# Side-chain changes in a minibinder for a bacterial PocR domain-containing protein

The starting design is a 75-residue minibinder that rests its first two helices against a bacterial PocR domain-containing protein.

Target: MKLTDILTIEKWAELEKEIYERSGLDTSIYPTNGISITDYKQWANNLCPVIKGNKKGLSFICAVANQYMAQKVSQTRQPFVGECDAGLAKIAVPIFVGDEFLGTVGACGKFLDGSEIESFLINKTTGIEEEKIERLSVGIAKMTPTQAESLAAYVDKRIKEIVEAFEKSGEGKIIWKH

Starting design: MSFPRLFRVFRLLKIVAMVFEEMEELARGDDSEEAEEEIREILAYMPKMFKKMSPEEKKEFIRYVRENRSRFRFR

Co-folded model of the target and the binder:
Amino acid sequence: MKLTDILTIEKWAELEKEIYERSGLDTSIYPTNGISITDYKQWANNLCPVIKGNKKGLSFICAVANQYMAQKVSQTRQPFVGECDAGLAKIAVPIFVGDEFLGTVGACGKFLDGSEIESFLINKTTGIEEEKIERLSVGIAKMTPTQAESLAAYVDKRIKEIVEAFEKSGEGKIIWKH
Amino acid sequence: MSFPRLFRVFRLLKIVAMVFEEMEELARGDDSEEAEEEIREILAYMPKMFKKMSPEEKKEFIRYVRENRSRFRFR
């Protein structure tokens, strides 16, 4: 079963937009292969576009964090709040239909309280100058662990509603919700 | 029942792997001056990262290192 069996790509993008508007986080829906299925993109900050535009940054900071988080939430069946190697919060919510893990809702791009930019590690991974990384990190919004957990719970509820509607359609038809 | 947060543990393990990669370059003799400089910079940074870790994260890091000692050997 694939994510596109549950919702159209357009409807998945609408969910990404909803989460961004609620949280200010860079949000993406990832199937199990880790490649986003939508073209929706709204950046949470000015640093992440630079990291993700660097091949090593995309592969060894962003994708590695997504893989770890996907593995974690597939095992626990619960949302998870962590950090990527840049020191930014990363929220993951699993997508299950029955016992089948289909992918993850990922949201990132703010600091958890007590976290700071990992400019040294970003530099060693990507070659991007530490001074540039620090400059681009100015003004990145913060969130509390409670805010991150509340968002994760909200997204988990939205996913459960989507899956429930799909299962009730039973015949492969998706019941549209406003 | 949530899993412990291990992101800082994996971050430090990634830095340990960078040290081993630079040590392999030293062993080959390729770019040895650059490899020595990289190792020195990384080793100077590791205590700062370890200090940021919670007691639970520190215990988990040590546990991972102990259980996976053979994986840190040179290829």

On the binder's first helix, Phe3, Phe7, Phe10, Ile15 and Met18 make nonpolar contacts, while Arg11 and Lys14 pair with the target's Glu83, Glu118 and Asp85. On the second, Glu38 and Glu41 pair with target Lys124, and Tyr45 lies against target Phe120 and hydrogen-bonds to Glu118. All structures here are computed, and every ranking is a prediction of binding drawn from a modeled interface, not a measurement.

## Round 1: Lys14→Gln/Glu41→Ile

Binder Lys14 forms a salt bridge with target Asp85 and a hydrogen bond to the Phe60 backbone, while Glu41 pairs with target Lys124. The variant ranks worse, and the starting design remains the current lead. No reliable placement emerges, but losing charge pairs on both helices is a plausible cause.

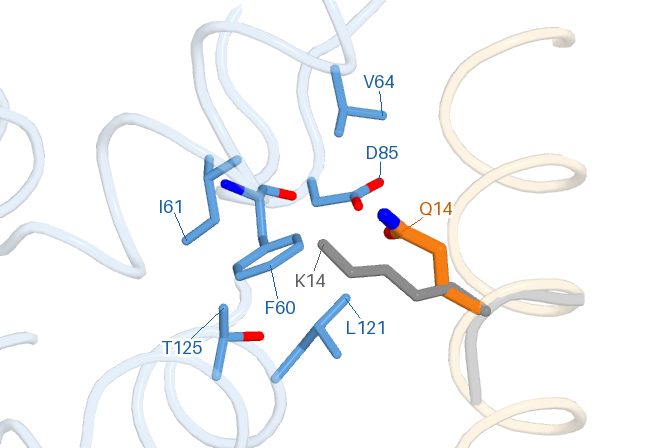
Lys14→Gln overlaid on the starting pose near target Phe60 and Asp85, with the old side chain gray, the new one orange and target residues blue. In every panel, a dashed line is a polar contact in that particular model; the text counts only contacts that most of the models share.

## Round 2: Phe7→Leu/Ile15→Val/Glu41→Arg

Binder Phe7 covers target Gly82 and Glu83, Ile15 touches target Leu121, and Glu41 faces target Lys124. The ranking is about level, so the current lead stays. The variant's position is uncertain, leaving it unexplained why two smaller side chains and a reversed charge make so little difference.

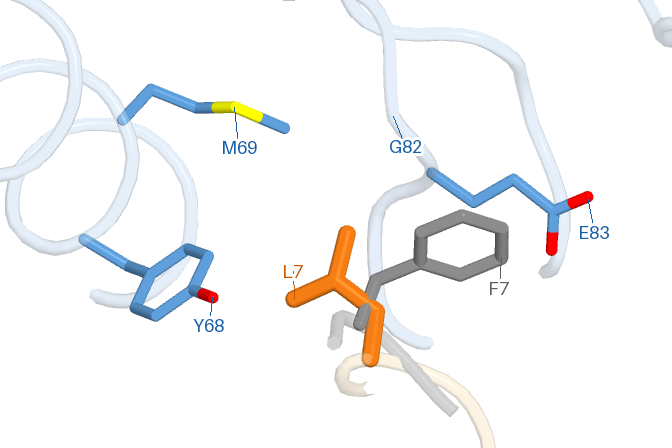
Phe7→Leu beside target Tyr68, Met69, Gly82 and Glu83.

## Round 3: Ile15→Leu/Tyr64→Arg

Binder Ile15 touches target Leu121, whereas Tyr64, on the third helix, has no lasting target contact. This pair ranks far better and becomes the current lead.

Leu15 reaches target Phe120 as well as Leu121. Binder Ile42 also meets Phe120, although Met18 loses Leu121. Leucine branches farther from the backbone than isoleucine and may fit this nonpolar patch more closely. Arg64 stays off the interface, but an indirect contribution cannot be excluded.

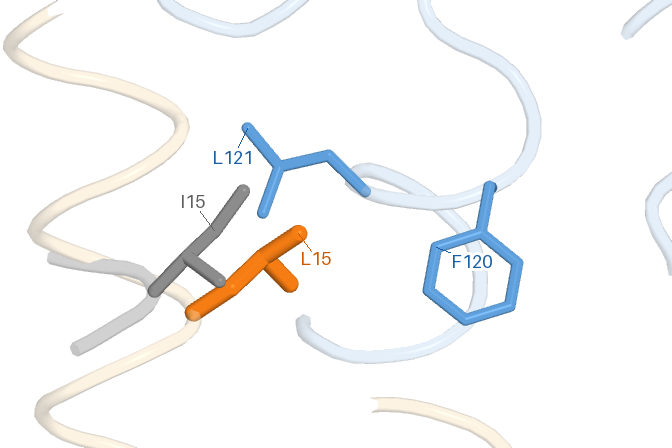
Ile15→Leu beside target Phe120 and Leu121.

## Round 4: Phe10→Tyr/Arg11→Tyr/Leu15→Ile

Binder Phe10 rests on target Tyr68, and Leu15 on target Phe120 and Leu121. Arg11 bridges target Glu83 and Glu118 and hydrogen-bonds to the Cys84 backbone. The result ranks far worse and is dropped. It cannot be placed with confidence. Tyrosine lacks the charge for Arg11's salt bridges, though reverting position 15 may also matter.

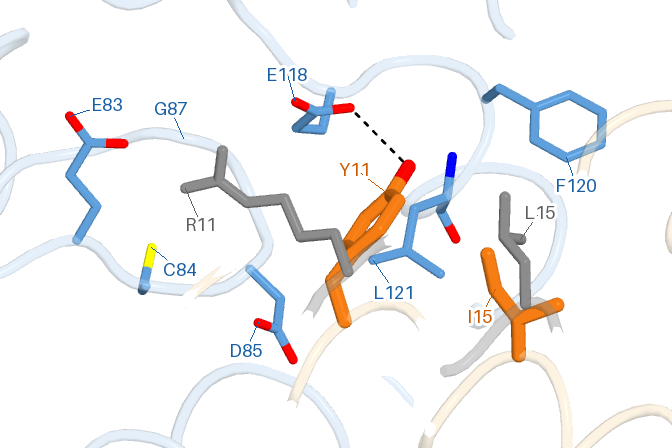
Arg11→Tyr and Leu15→Ile near target Glu83, Glu118, Phe120 and Leu121.

## Round 5: Met1→Val/Lys14→Ser/Tyr45→Gln

Binder Met1 lies against target Phe80 and Val81, Lys14 engages target Phe60, Asp85 and Leu121, and Tyr45 touches target Phe120. Together the changes rank far worse, leaving the current lead in place.

Val1 only grazes target Glu149, and Ser14 scarcely reaches Asp85 and Leu121, while Gln45 still meets Phe120. The loss of lysine's reach and charge probably contributes, alongside the lost contacts at the binder's tip.

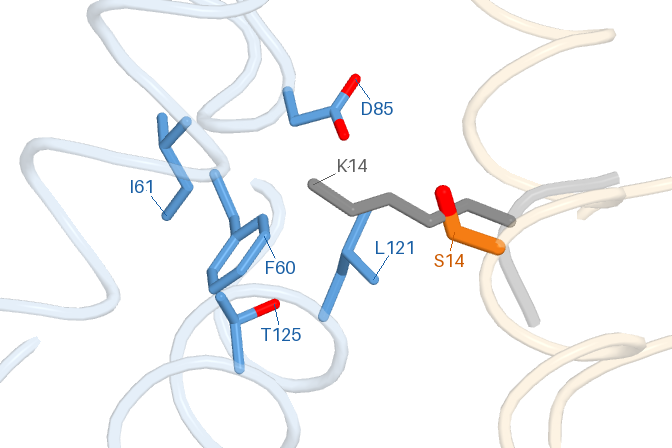
Lys14→Ser near target Phe60, Asp85 and Leu121.

## Round 6: Arg11→Lys/Leu15→Phe

Binder Arg11 links target Glu83, Glu118 and the Cys84 backbone, and Leu15 sits against target Phe120 and Leu121. The variant ranks far worse and is set aside.

Lys11 keeps the salt bridges but loses the backbone hydrogen bond, suggesting that arginine's broad guanidinium group offers more than charge. Phe15 retains leucine's partners, although its ring may fit them less well.

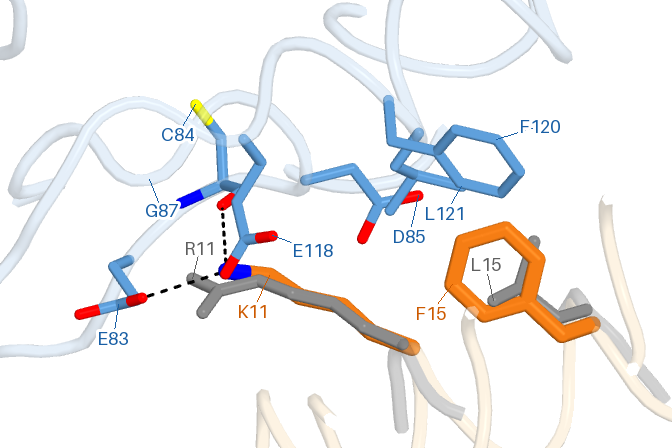
Arg11→Lys and Leu15→Phe near target Glu83, Cys84, Glu118, Phe120 and Leu121.

## Round 7: Phe10→Gln/Arg11→Lys/Lys52→Ser

Binder Phe10 contacts target Tyr68, Arg11 occupies the acidic site around target Cys84, and Lys52 pairs with target Glu116. This combination ranks worse than the current lead, which is kept.

Gln10 merely brushes Tyr68, Lys11 again misses the Cys84 backbone, and Ser52 leaves the interface. Any of these losses could outweigh a new contact between binder Met1 and target Glu149.

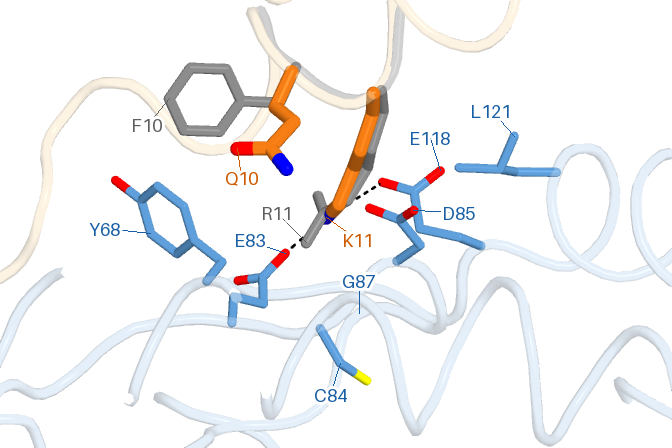
Arg11→Lys and Phe10→Gln near target Tyr68, Glu83, Cys84 and Glu118.

## Round 8: Phe3→Gln/Arg11→Gln

Binder Phe3 leans on target Lys72, and Arg11 pairs with target Glu83 and Glu118. With glutamine at both positions, the design ranks far worse and is discarded. Its binding mode is unresolved. Glutamine can donate hydrogen bonds but cannot offset the acidic charge around position 11, which may account for part of the decline.

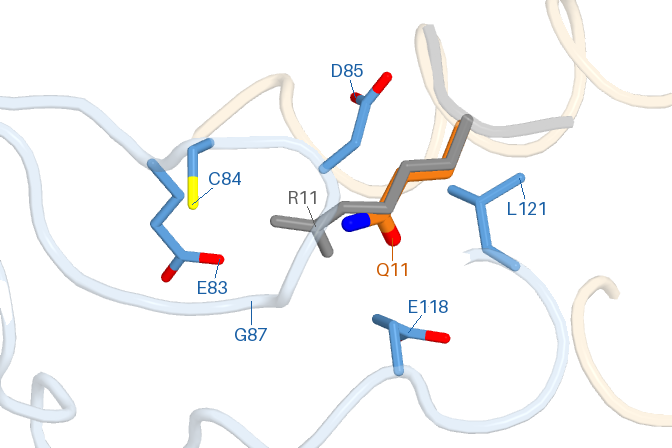
Arg11→Gln near target Glu83, Cys84, Asp85 and Glu118.

## Round 9: Leu15→Ala/Tyr45→His

Binder Leu15 and Tyr45 both touch target Phe120, and Leu15 also meets Leu121. The changes rank worse and are not carried forward.

His45 stays against Phe120, but Ala15 loses steady contact, probably leaving the nonpolar patch underfilled. Elsewhere, binder Arg11 loses its contact with target Asp85, and Lys52 gains a salt bridge to target Glu118.

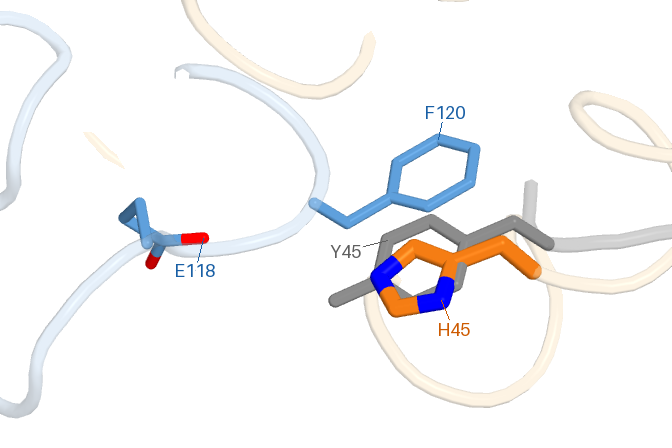
Tyr45→His beside target Glu118 and Phe120.

## Round 10: Phe10→Tyr/Glu38→Asn/Tyr45→Trp

Binder Phe10 meets target Tyr68, Glu38 pairs with target Lys124, and Tyr45 meets target Phe120. The current lead holds, as this variant ranks worse.

Both new rings keep their partners. Binder Glu41 gains contact with Phe120, while Arg11 loses contact with target Asp85. Asn38 offers Lys124 a neutral hydrogen bond in place of a salt bridge, a possible cost that cannot be separated from the ring changes.

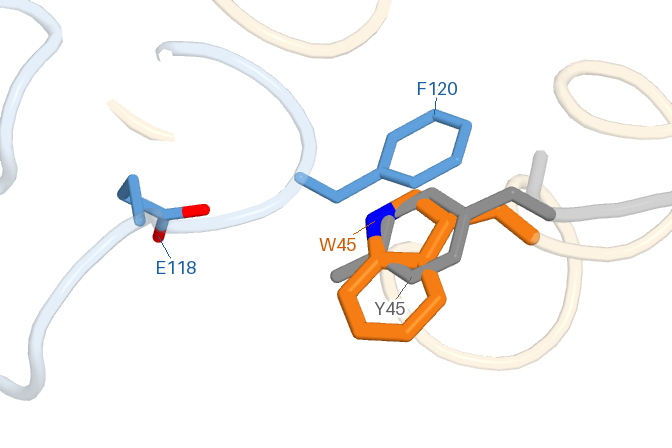
Tyr45→Trp beside target Glu118 and Phe120.

## Round 11: Phe3→Met/Arg11→Asn/Glu41→Leu

Binder Phe3 touches target Lys72, Arg11 bridges target Glu83 and Glu118, and Glu41 pairs with target Lys124. The set ranks far worse and is not kept. No dependable pose is found. Short, neutral Asn11 and nonpolar Leu41 cannot form the earlier salt bridges, which is a likely explanation.

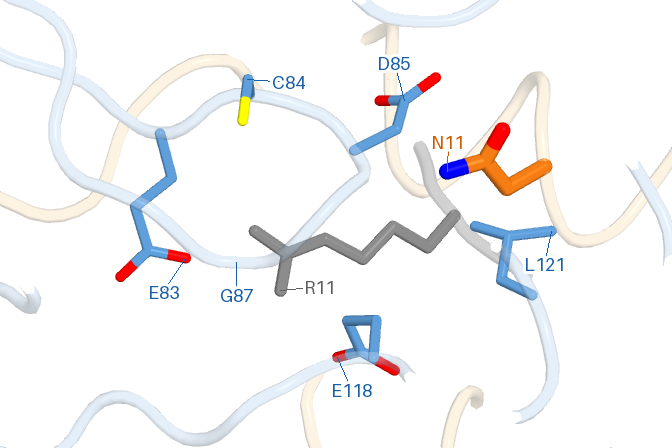
Arg11→Asn near target Glu83, Cys84, Asp85 and Glu118.

## Round 12: Phe3→Val/Pro4→Gln/Met46→Ile

Binder Phe3 rests on target Lys72, Pro4 skims target Val81, and Met46 has no stable target contact. The variant ranks far better and takes over as the current lead.

Gln4 lies against target Leu112 and hydrogen-bonds to Ser115 and the Asp113 backbone, polar contacts that proline's side chain cannot make. Val3 lightly touches target Phe80, Val81 and Gly82, Ile46 stays off the interface, and binder Met18 regains target Leu121. The new attachment to the target loop is a plausible source of the gain, although no variant tests it alone.

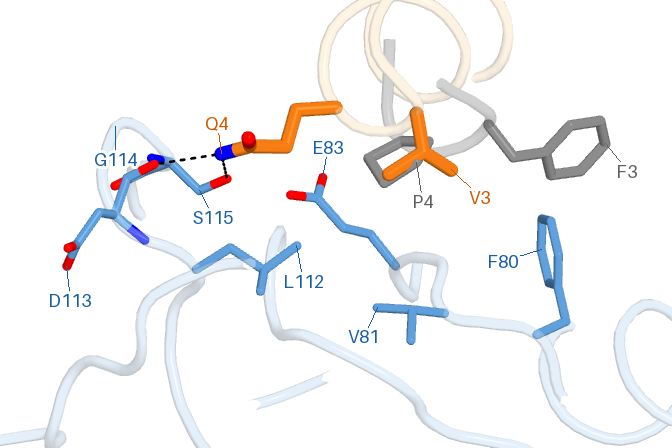
Pro4→Gln and Phe3→Val near target Phe80, Val81, Leu112, Asp113 and Ser115.

## Round 13: Lys14→Ala/Pro47→Ala/Asn68→Ala

Binder Lys14 engages target Phe60, Asp85 and Leu121, while binder Pro47 and Asn68 make no persistent target contact. The alanine variant ranks far worse, so the current lead stands. Its placement is unreliable. Removing the lysine is the most direct explanation, though the other changes could affect the binder's fold.

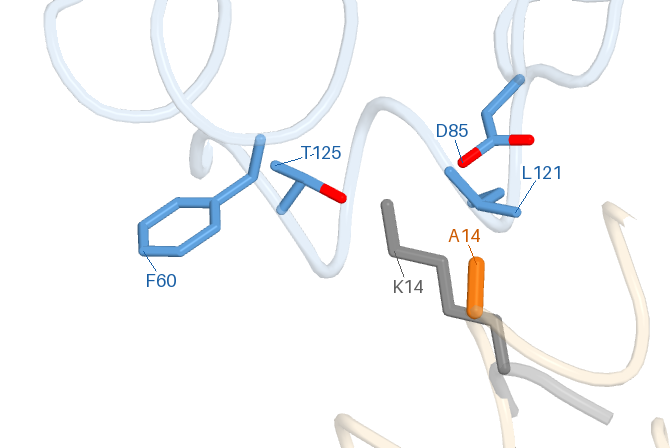
Lys14→Ala near target Phe60, Asp85, Leu121 and Thr125.

## Round 14: Leu6→Phe/Tyr45→Phe

Binder Leu6 has no regular partner on the target, and Tyr45 lies against target Phe120. The pair ranks far worse and is dropped.

Phe6 makes no steady contact and Phe45 still meets Phe120, so local contacts do not explain the result. However, binder Gln4 trades the target's Leu112, Asp113 and Ser115 for Gly82. Losing that loop may matter more than the salt bridge gained between binder Lys52 and target Glu116.

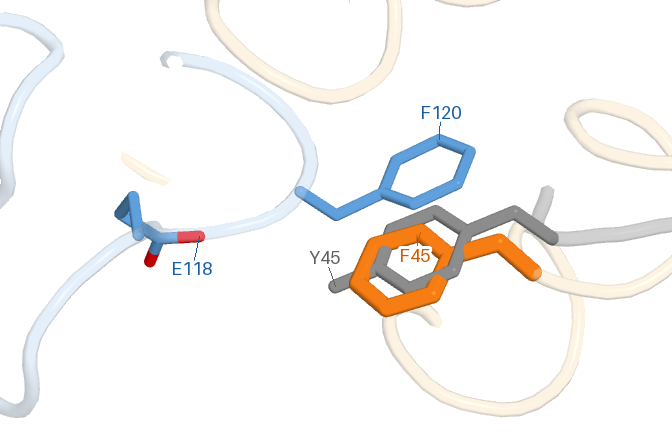
Tyr45→Phe beside target Glu118 and Phe120.

## Round 15: Phe10→Arg/Lys14→Ala

Binder Phe10 touches target Tyr68, and Lys14 binds target Asp85 and the Phe60 backbone. This variant ranks far worse than the current lead and does not replace it.

Arg10 takes over the Asp85 salt bridge and hydrogen-bonds to the target's Glu83 backbone, while Ala14 loses contact. The binder shifts: Gln4 leaves the target loop for Phe80 and Val81, and Lys52 pairs with target Glu116. Supplying the charge from another position apparently does not make up for the original geometry.

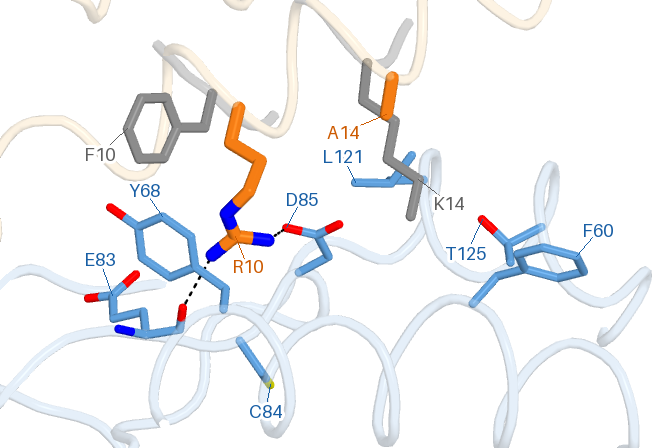
Lys14→Ala and Phe10→Arg near target Phe60, Tyr68, Glu83 and Asp85.

## Round 16: Leu15→Tyr/Glu38→Tyr

Binder Leu15 contacts target Phe120 and Leu121, and Glu38 pairs with target Lys124. The double tyrosine ranks far worse, and the current lead is retained. The model does not settle on a trustworthy pose. Crowding at position 15 and the missing charge at 38 are both possible causes.

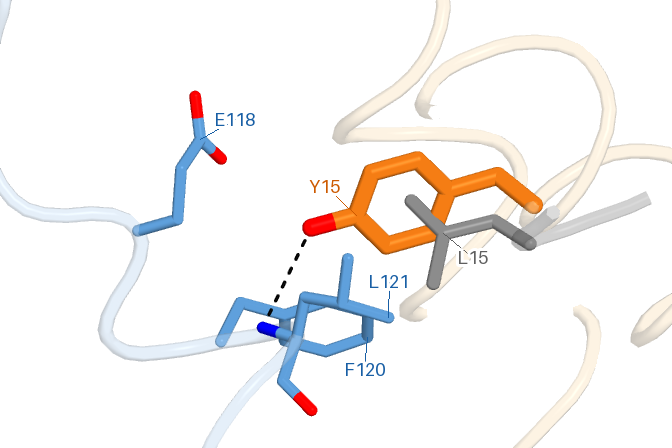
Leu15→Tyr near target Glu118, Phe120 and Leu121.

## The final design

The best design overall comes from round 12 and carries Phe3→Val/Pro4→Gln/Ile15→Leu/Met46→Ile/Tyr64→Arg. It ranks far better than the start, with a confidently predicted interface.

Final design: MSVQRLFRVFRLLKLVAMVFEEMEELARGDDSEEAEEEIREILAYIPKMFKKMSPEEKKEFIRRVRENRSRFRFR

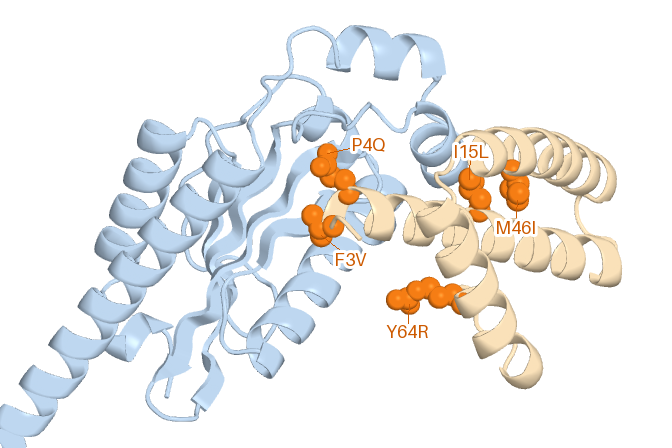
The whole final complex, with the target pale blue, the binder pale orange and side chains that differ from the start as orange spheres.

## What the predictions favor

Every variant combines changes, so these preferences are inferred. The predictions favor long, positive side chains at the target's acidic center: binder Arg11 for Glu83, Glu118 and the Cys84 backbone, and binder Lys14 for Asp85 and the Phe60 backbone. Every variant that replaces either ranks worse, even with lysine at 11.

The target's Phe120 and Leu121 suit a medium-sized nonpolar residue, with leucine favored at binder position 15 and supported by Met18, Ile42 and Tyr45. Binder Phe7 and Phe10 cover the surface around target Tyr68, and Gln4 supplies hydrogen bonds to the loop at target Asp113 and Ser115. Binder Glu38 and Glu41 complement target Lys124, although the level result with Arg41 makes that charge less clearly necessary.

The predictions argue against neutral residues at binder positions 11 and 14, alanine or aromatic rings at 15, and changes that pull Gln4 off the loop. Variants replacing Phe10 or Tyr45 also rank worse, even when the substitute is a similar ring.